# Designing a nanobody against a Thauera response regulatory domain

The target is a response regulatory domain-containing protein from Thauera, and the sequence shown may cover only one domain of it.

Target sequence: MVEAGALSGWKTAGGHRRIWQDSVDALLARGRTHGGTLRVLIVEDDKLLQTLYRETFSTWPIPLELNIVNHGLDALVELGREQPDLLITDLRMPGVDGFEMIRRLHANPLSSRTSIVVVSALSAQEIAARGPLPKDVTVYRKPIPFHELHGYIQALSAQRRRTHDGA

Starting binder, a 117-residue nanobody (VHH): QVQLVESGGGLVQAGGSLRLSCAASGIIFSDSVMAWYRQDPGKQRALVARILTDGKAIYDDSVKGRFTISRDNAKNTVHLQMNSLKPEDTAVYYCNAISISENKEYWGQGTQVTVSS

Folding the sequences together gives this model.
């Protein structure tokens, strides 16, 4: 027995909530099921480094959809429009505290499928002084270690393409 | 201690050809994105051609079909073959390198190309 929309002030034990949750899960799964192309959002304001990202990534035999934004505010807009598979970001950027942005994304269950990589000039000690980042956030020091990023992205791409067949 | 040394510039008649060369030292050449830029008097340097580490080339629209960039990783050299030259191609041409491992950009001294009509 399902009562549409008129459940204000009245709740059944999990029935309506479970239907809503299943719909959200299906939407998220649909957004990630069949692209084959890894969607990468990069936050980087240095034009030389933007050039390096575009041109180095283009040499990799990995199907990538790359979006580079200059500002943390633009990153927040893009994250609200379309959830990437991977976010690569600096911790210091104009307009947005990078630590705050990462904590908000990590805490949001709708963003739980976005992998987060930090590339920063800050040392591990400097990062720890601002409060630790979530444990599943990968952190690299600048200069940007493209060889390590290549391996990371290859592994992520393979995981997203793998069909779960009990193999 | 990075050095980029250009050669092959000079004076040529319209319709002619030149081959620019850039010898690189002090960088890991095979790990570098190489490019040729041009500079007109009073203007900023503009990209002419770029060659990635895997040999993929990118050209400004004005030179497509006339210019060819190539690299020789064994000799640490990048070349620009300039065919069907026009007076508008007259400029100082600079070799450029971007070291991927260092995230740093390097420039040569430039070589003059003059195309007479």

Numbering runs sequentially along each chain rather than following an antibody scheme. The site comprises the target's helical residues L48, L49, T51, L52, E55, T56, S58, T59 and F146, plus loop residues P143 and I144. The starting binder, which is the initial running best, meets it with CDR2 and CDR3. All structures and binding changes described here are computed, not measured.

## 1. R50H

The binder's R50, in CDR2, lies against the target's E55 and forms a salt bridge with it. Predicted affinity following R50H turns out lower. The mutant has no reliable pose. Histidine is shorter and mostly uncharged, so it probably cannot keep the bridge.

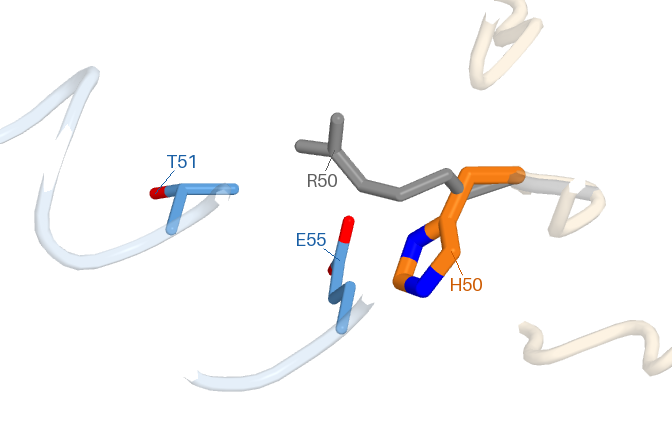
R50H laid onto the earlier pose near the target's T51 and E55, with the old side chain gray, the new one orange and target residues blue. Only one of the repeated predictions is pictured each time, with dashes for its possible hydrogen bonds; the text counts only contacts that most of the models share.

## 2. L52Y

The binder's L52, also in CDR2, rests on the target's E55 and T59. With L52Y in place, the binder is predicted to underperform the running best. Its placement becomes uncertain, perhaps because a long, rigid ring fits poorly where leucine sits.

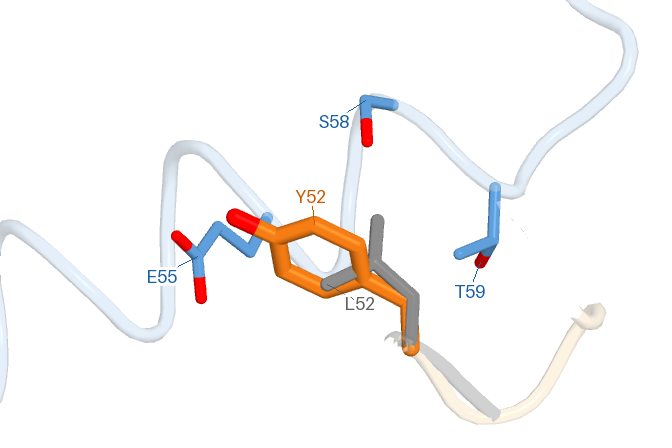
L52Y laid onto the earlier pose, with the target's E55, S58 and T59.

## 3. R50W

Tryptophan replaces the binder arginine that pairs with the target's E55. In the R50W mutant, the modelled bond with the target is weaker than in the running best. No dependable pose emerges. The indole offers plenty of surface but no charge, which may be a poor trade beside a glutamate.

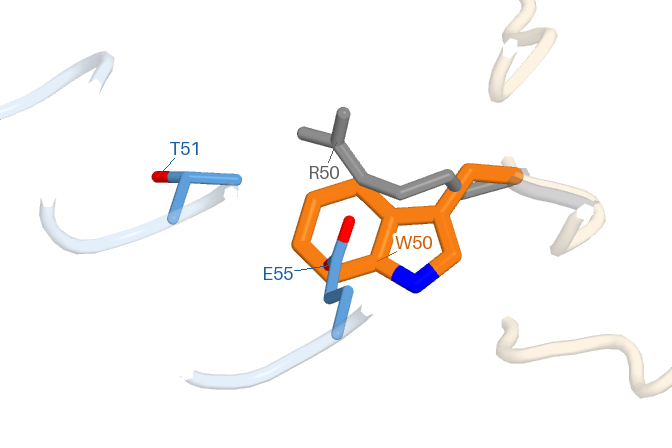
R50W laid onto the earlier pose, with the target's T51 and E55.

## 4. R50N

The same arginine, bridged to the target's E55, becomes a small polar residue. With R50N, the predicted hold on the target loosens, and the pose is again unresolved. Three different replacements now suggest that the starting design depends on arginine's reach and charge.

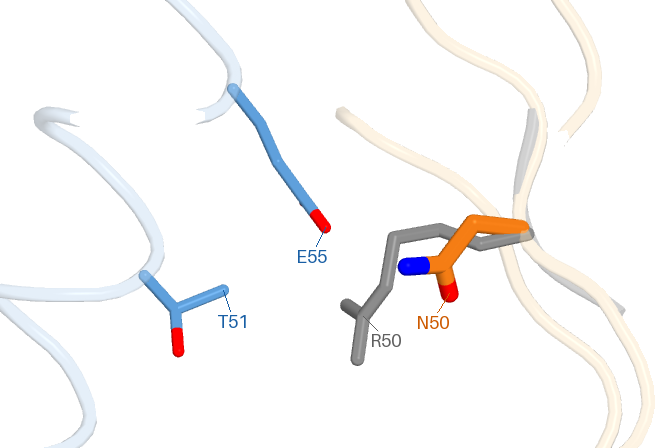
R50N laid onto the earlier pose, with the target's T51 and E55.

## 5. L52I

The binder leucine lying on the target's E55 and T59 changes to its isomer. The L52I mutant is predicted to engage the target about as strongly as the running best does. Isoleucine touches the same residues, so a shift in branching seems tolerable at this size. Leucine stays.

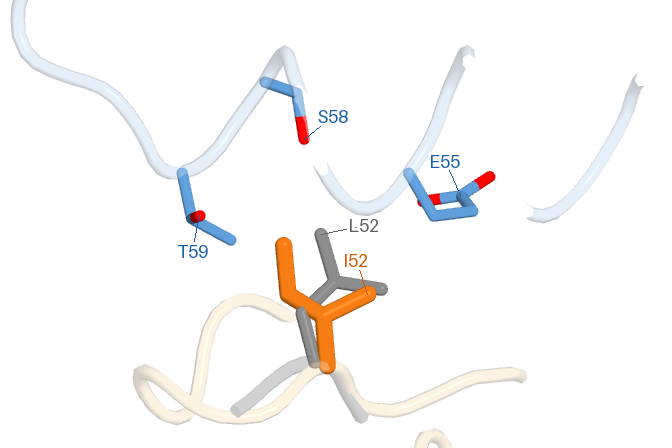
L52I beside the target's E55, S58 and T59.

## 6. N103I

The binder's N103, in CDR3, nestles among the target's L49, L52, P143 and I144 and hydrogen-bonds to the I144 backbone. The computed effect of N103I is unfavorable for binding. The mutant cannot be placed with confidence. Isoleucine might suit these nonpolar neighbours, but its side chain cannot hydrogen-bond, which is the likely cost.

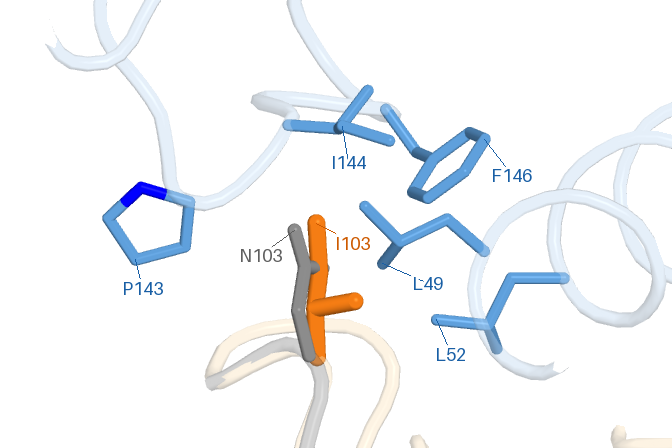
N103I laid onto the earlier pose, with the target's L49, L52, P143, I144 and F146.

## 7. N103A

Alanine replaces the binder asparagine bonded to the target's I144 backbone. Predicted affinity following N103A comes out lower, again without a trustworthy pose. Since small and large nonpolar side chains both fall short, the missing amide is a likelier cause than crowding.

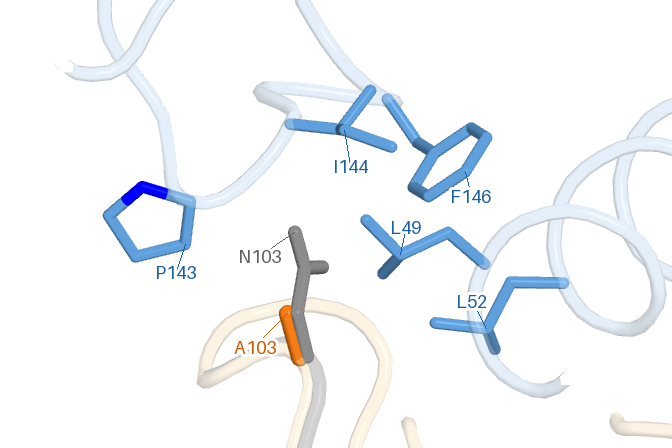
N103A laid onto the earlier pose, with the target's L49, L52, P143, I144 and F146.

## 8. I100V

The binder's I100, in CDR3, leans on the target's F146. With I100V in place, the binder is predicted to outperform the running best. Valine keeps that contact with one carbon fewer. It may fit more comfortably, though the contacts do not explain the gain. I100V is carried forward.

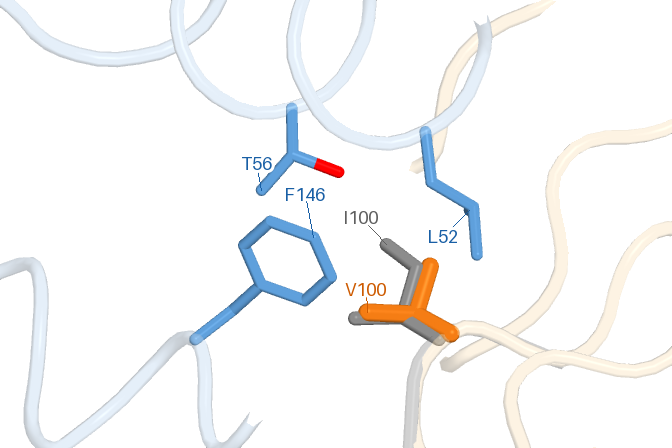
I100V beside the target's L52, T56 and F146.

## 9. D54F

The binder's D54, in CDR2, sits against the target's T59. In the D54F mutant, the predicted bond with the target is much weaker than in the running best. No credible pose is found, and a bulky nonpolar ring may be ill suited to this spot beside a threonine.

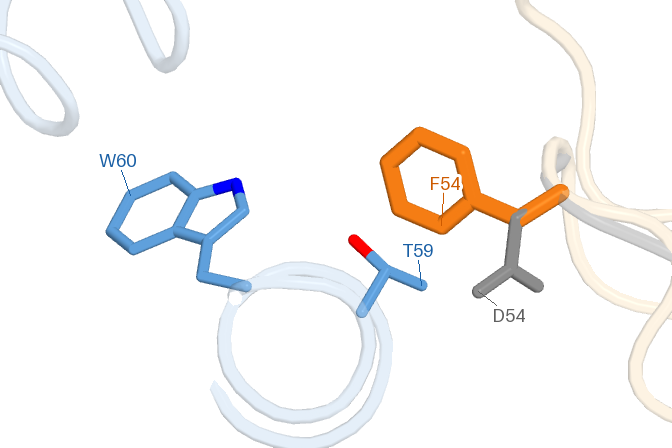
D54F laid onto the earlier pose, with the target's T59 and W60.

## 10. D54N

The same aspartate, touching the target's T59, becomes its neutral amide. With D54N, the modelled hold on the target tightens. Asparagine keeps the T59 contact, although a hydrogen bond between the binder's K56 and the target's S58 backbone disappears. Shedding negative charge near the target's acidic E55 while keeping the shape may be what helps. The running best becomes I100V+D54N.

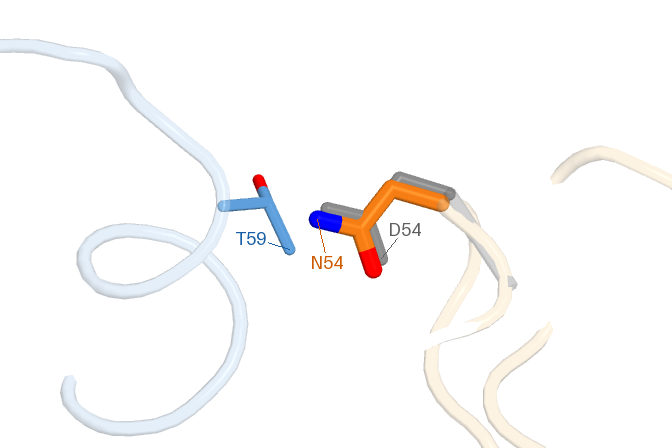
D54N beside the target's T59.

## 11. V33F

The binder's V33, in CDR1, only grazes the target's E55. The V33F mutant is predicted to engage the target far more strongly than the running best does. The ring lies across the target's E55 and T56, and the binder's V100 now also reaches the target's L52. Meanwhile, the binder's R50 loses both its packing and its salt bridge with E55.

Phenylalanine probably covers helix surface that valine is too short to reach, and this appears to outweigh the lost bridge. The running best becomes I100V+D54N+V33F.

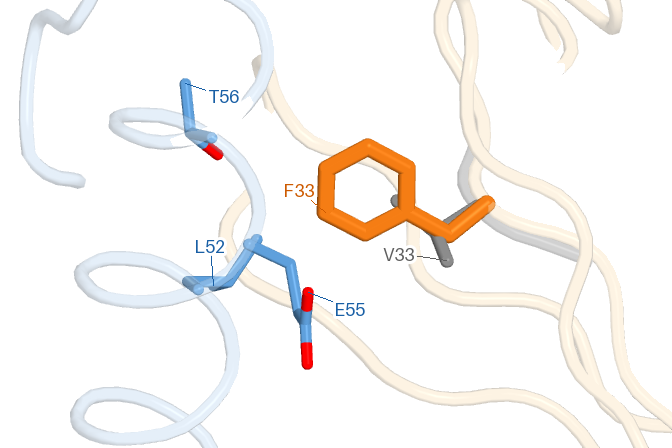
V33F beside the target's L52, E55 and T56.

## 12. I98M

The binder's I98, in CDR3, covers the target's L48 and L52. The computed effect of I98M on binding is roughly neutral. Methionine keeps those contacts and extends to the target's T51, but the binder's V100 loses touch with the target's L52. Gain and loss may cancel, and isoleucine is retained.

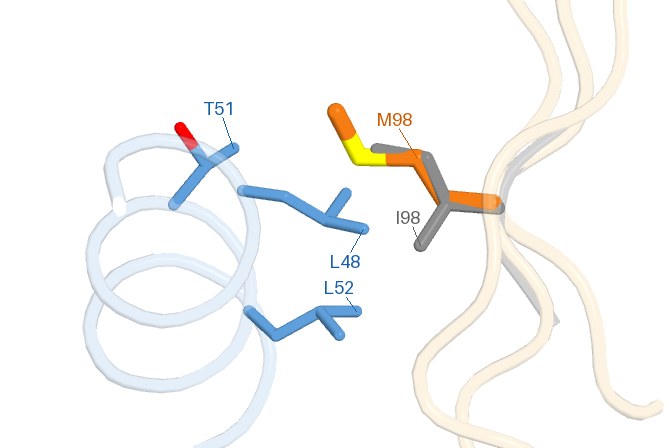
I98M beside the target's L48, T51 and L52.

## 13. V100D

The binder's V100 now sits against the target's L52 and F146. Predicted affinity following V100D turns out far lower, and the pose is no longer reliable. A carboxylate pressed against leucine and phenylalanine would give up water without gaining a polar partner, which likely explains the drop.

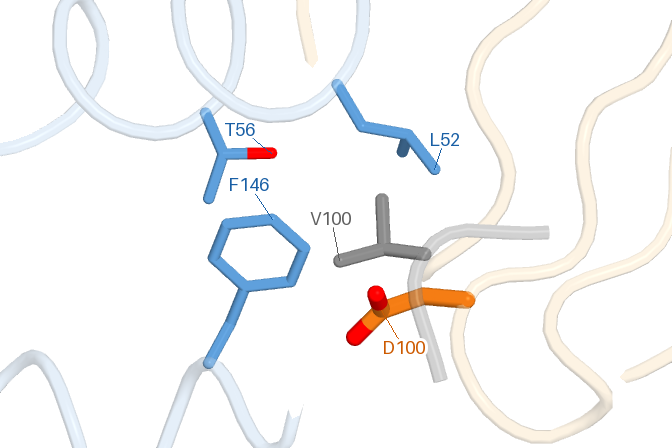
V100D laid onto the earlier pose, with the target's L52, T56 and F146.

## 14. I58V

The binder's I58, in CDR2, just brushes the target's E55. With I58V in place, the binder is predicted to roughly match the running best. Valine makes no persistent contact with the target, suggesting that the original touch contributes little. The substitution is not kept.

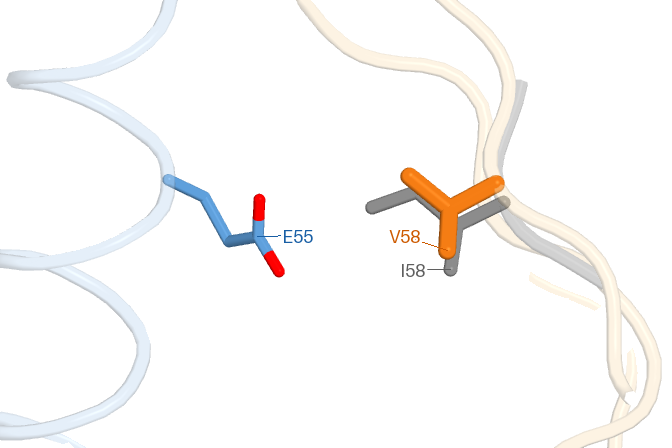
I58V near the target's E55.

## 15. R50F

In the running best, the binder's R50 makes only glancing contact with the target's T51. In the R50F mutant, the computed bond with the target is much weaker. The ring meets the target's L48, T51 and L52, but the binder adopts a different pose.

With the salt bridge already gone, its loss cannot explain this result. Arginine may also help maintain the binder's orientation, and new hydrophobic contacts do not appear to make up for the shift.

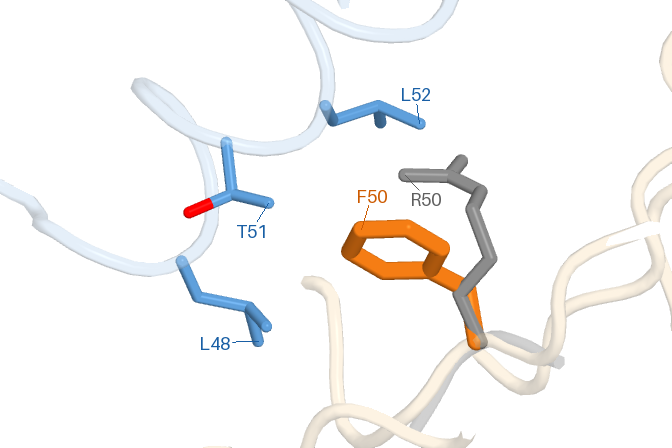
R50F with the old binder laid onto the new pose, beside the target's L48, T51 and L52.

## 16. S101D

The binder's S101, in CDR3, skims the target's P143. With S101D, the predicted hold on the target is essentially unchanged. Aspartate lightly touches the target's P143 and H147. This position probably lies at the wet rim of the interface, where charge costs little, unlike its neighbour at 100. Serine stays.

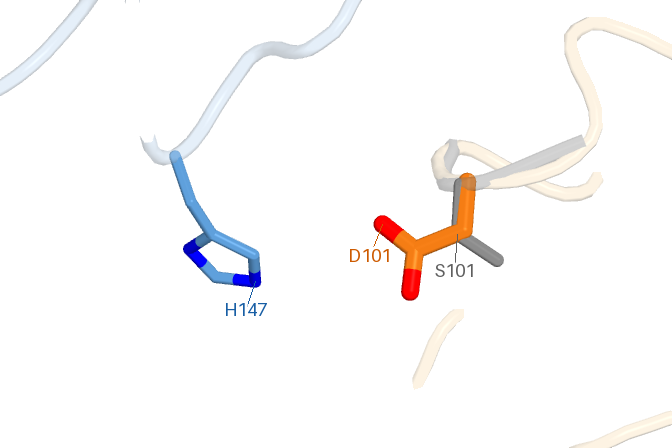
S101D near the target's H147.

## 17. L52Y

Tyrosine again replaces the binder leucine resting on the target's E55 and T59, this time alongside I100V+D54N+V33F. The mutant is predicted to engage the target far less strongly than the running best does. Tyrosine keeps both contacts and adds a hydrogen bond to E55, so the contacts alone do not account for the loss. Its bulk may be the problem in both backgrounds.

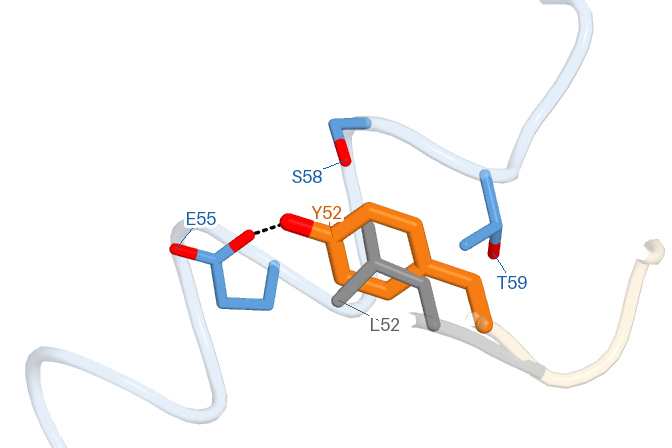
L52Y beside the target's E55, S58 and T59.

## What this target wants

The best design overall is V33F+D54N+I100V. It has a confidently modelled interface and is predicted to bind far better than the starting nanobody.

Final sequence: QVQLVESGGGLVQAGGSLRLSCAASGIIFSDSFMAWYRQDPGKQRALVARILTNGKAIYDDSVKGRFTISRDNAKNTVHLQMNSLKPEDTAVYYCNAISVSENKEYWGQGTQVTVSS

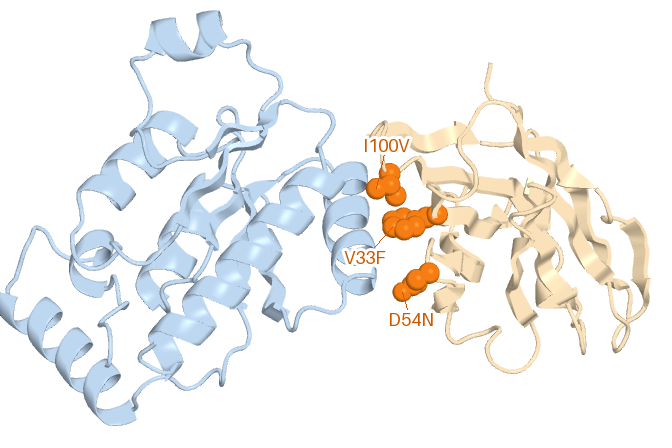
The whole final complex, with the target pale blue, the binder pale orange and the side chains that differ from the start as orange spheres.

The predictions favor close nonpolar packing along the target's helix, with a polar anchor in the adjacent loop. In CDR1, phenylalanine at binder position 33, over the target's E55 and T56, gives the largest predicted gain. In CDR2, position 52 suits leucine or isoleucine against the target's E55 and T59, and position 54 suits a small neutral amide beside T59.

In CDR3, the predictions favor isoleucine or methionine at 98 over the target's L48 and L52, valine at 100 against the target's L52 and F146, and asparagine at 103 to bond with the target's I144 backbone. The binder's E105 also rests on the target's L48, though it is untested. Binder positions 58 and 101 are peripheral and tolerate the substitutions tried.

On the binder, the predictions argue against tyrosine at 52, phenylalanine at 54, aspartate at 100 and nonpolar side chains at 103. They also favor keeping R50, even once its salt bridge is gone.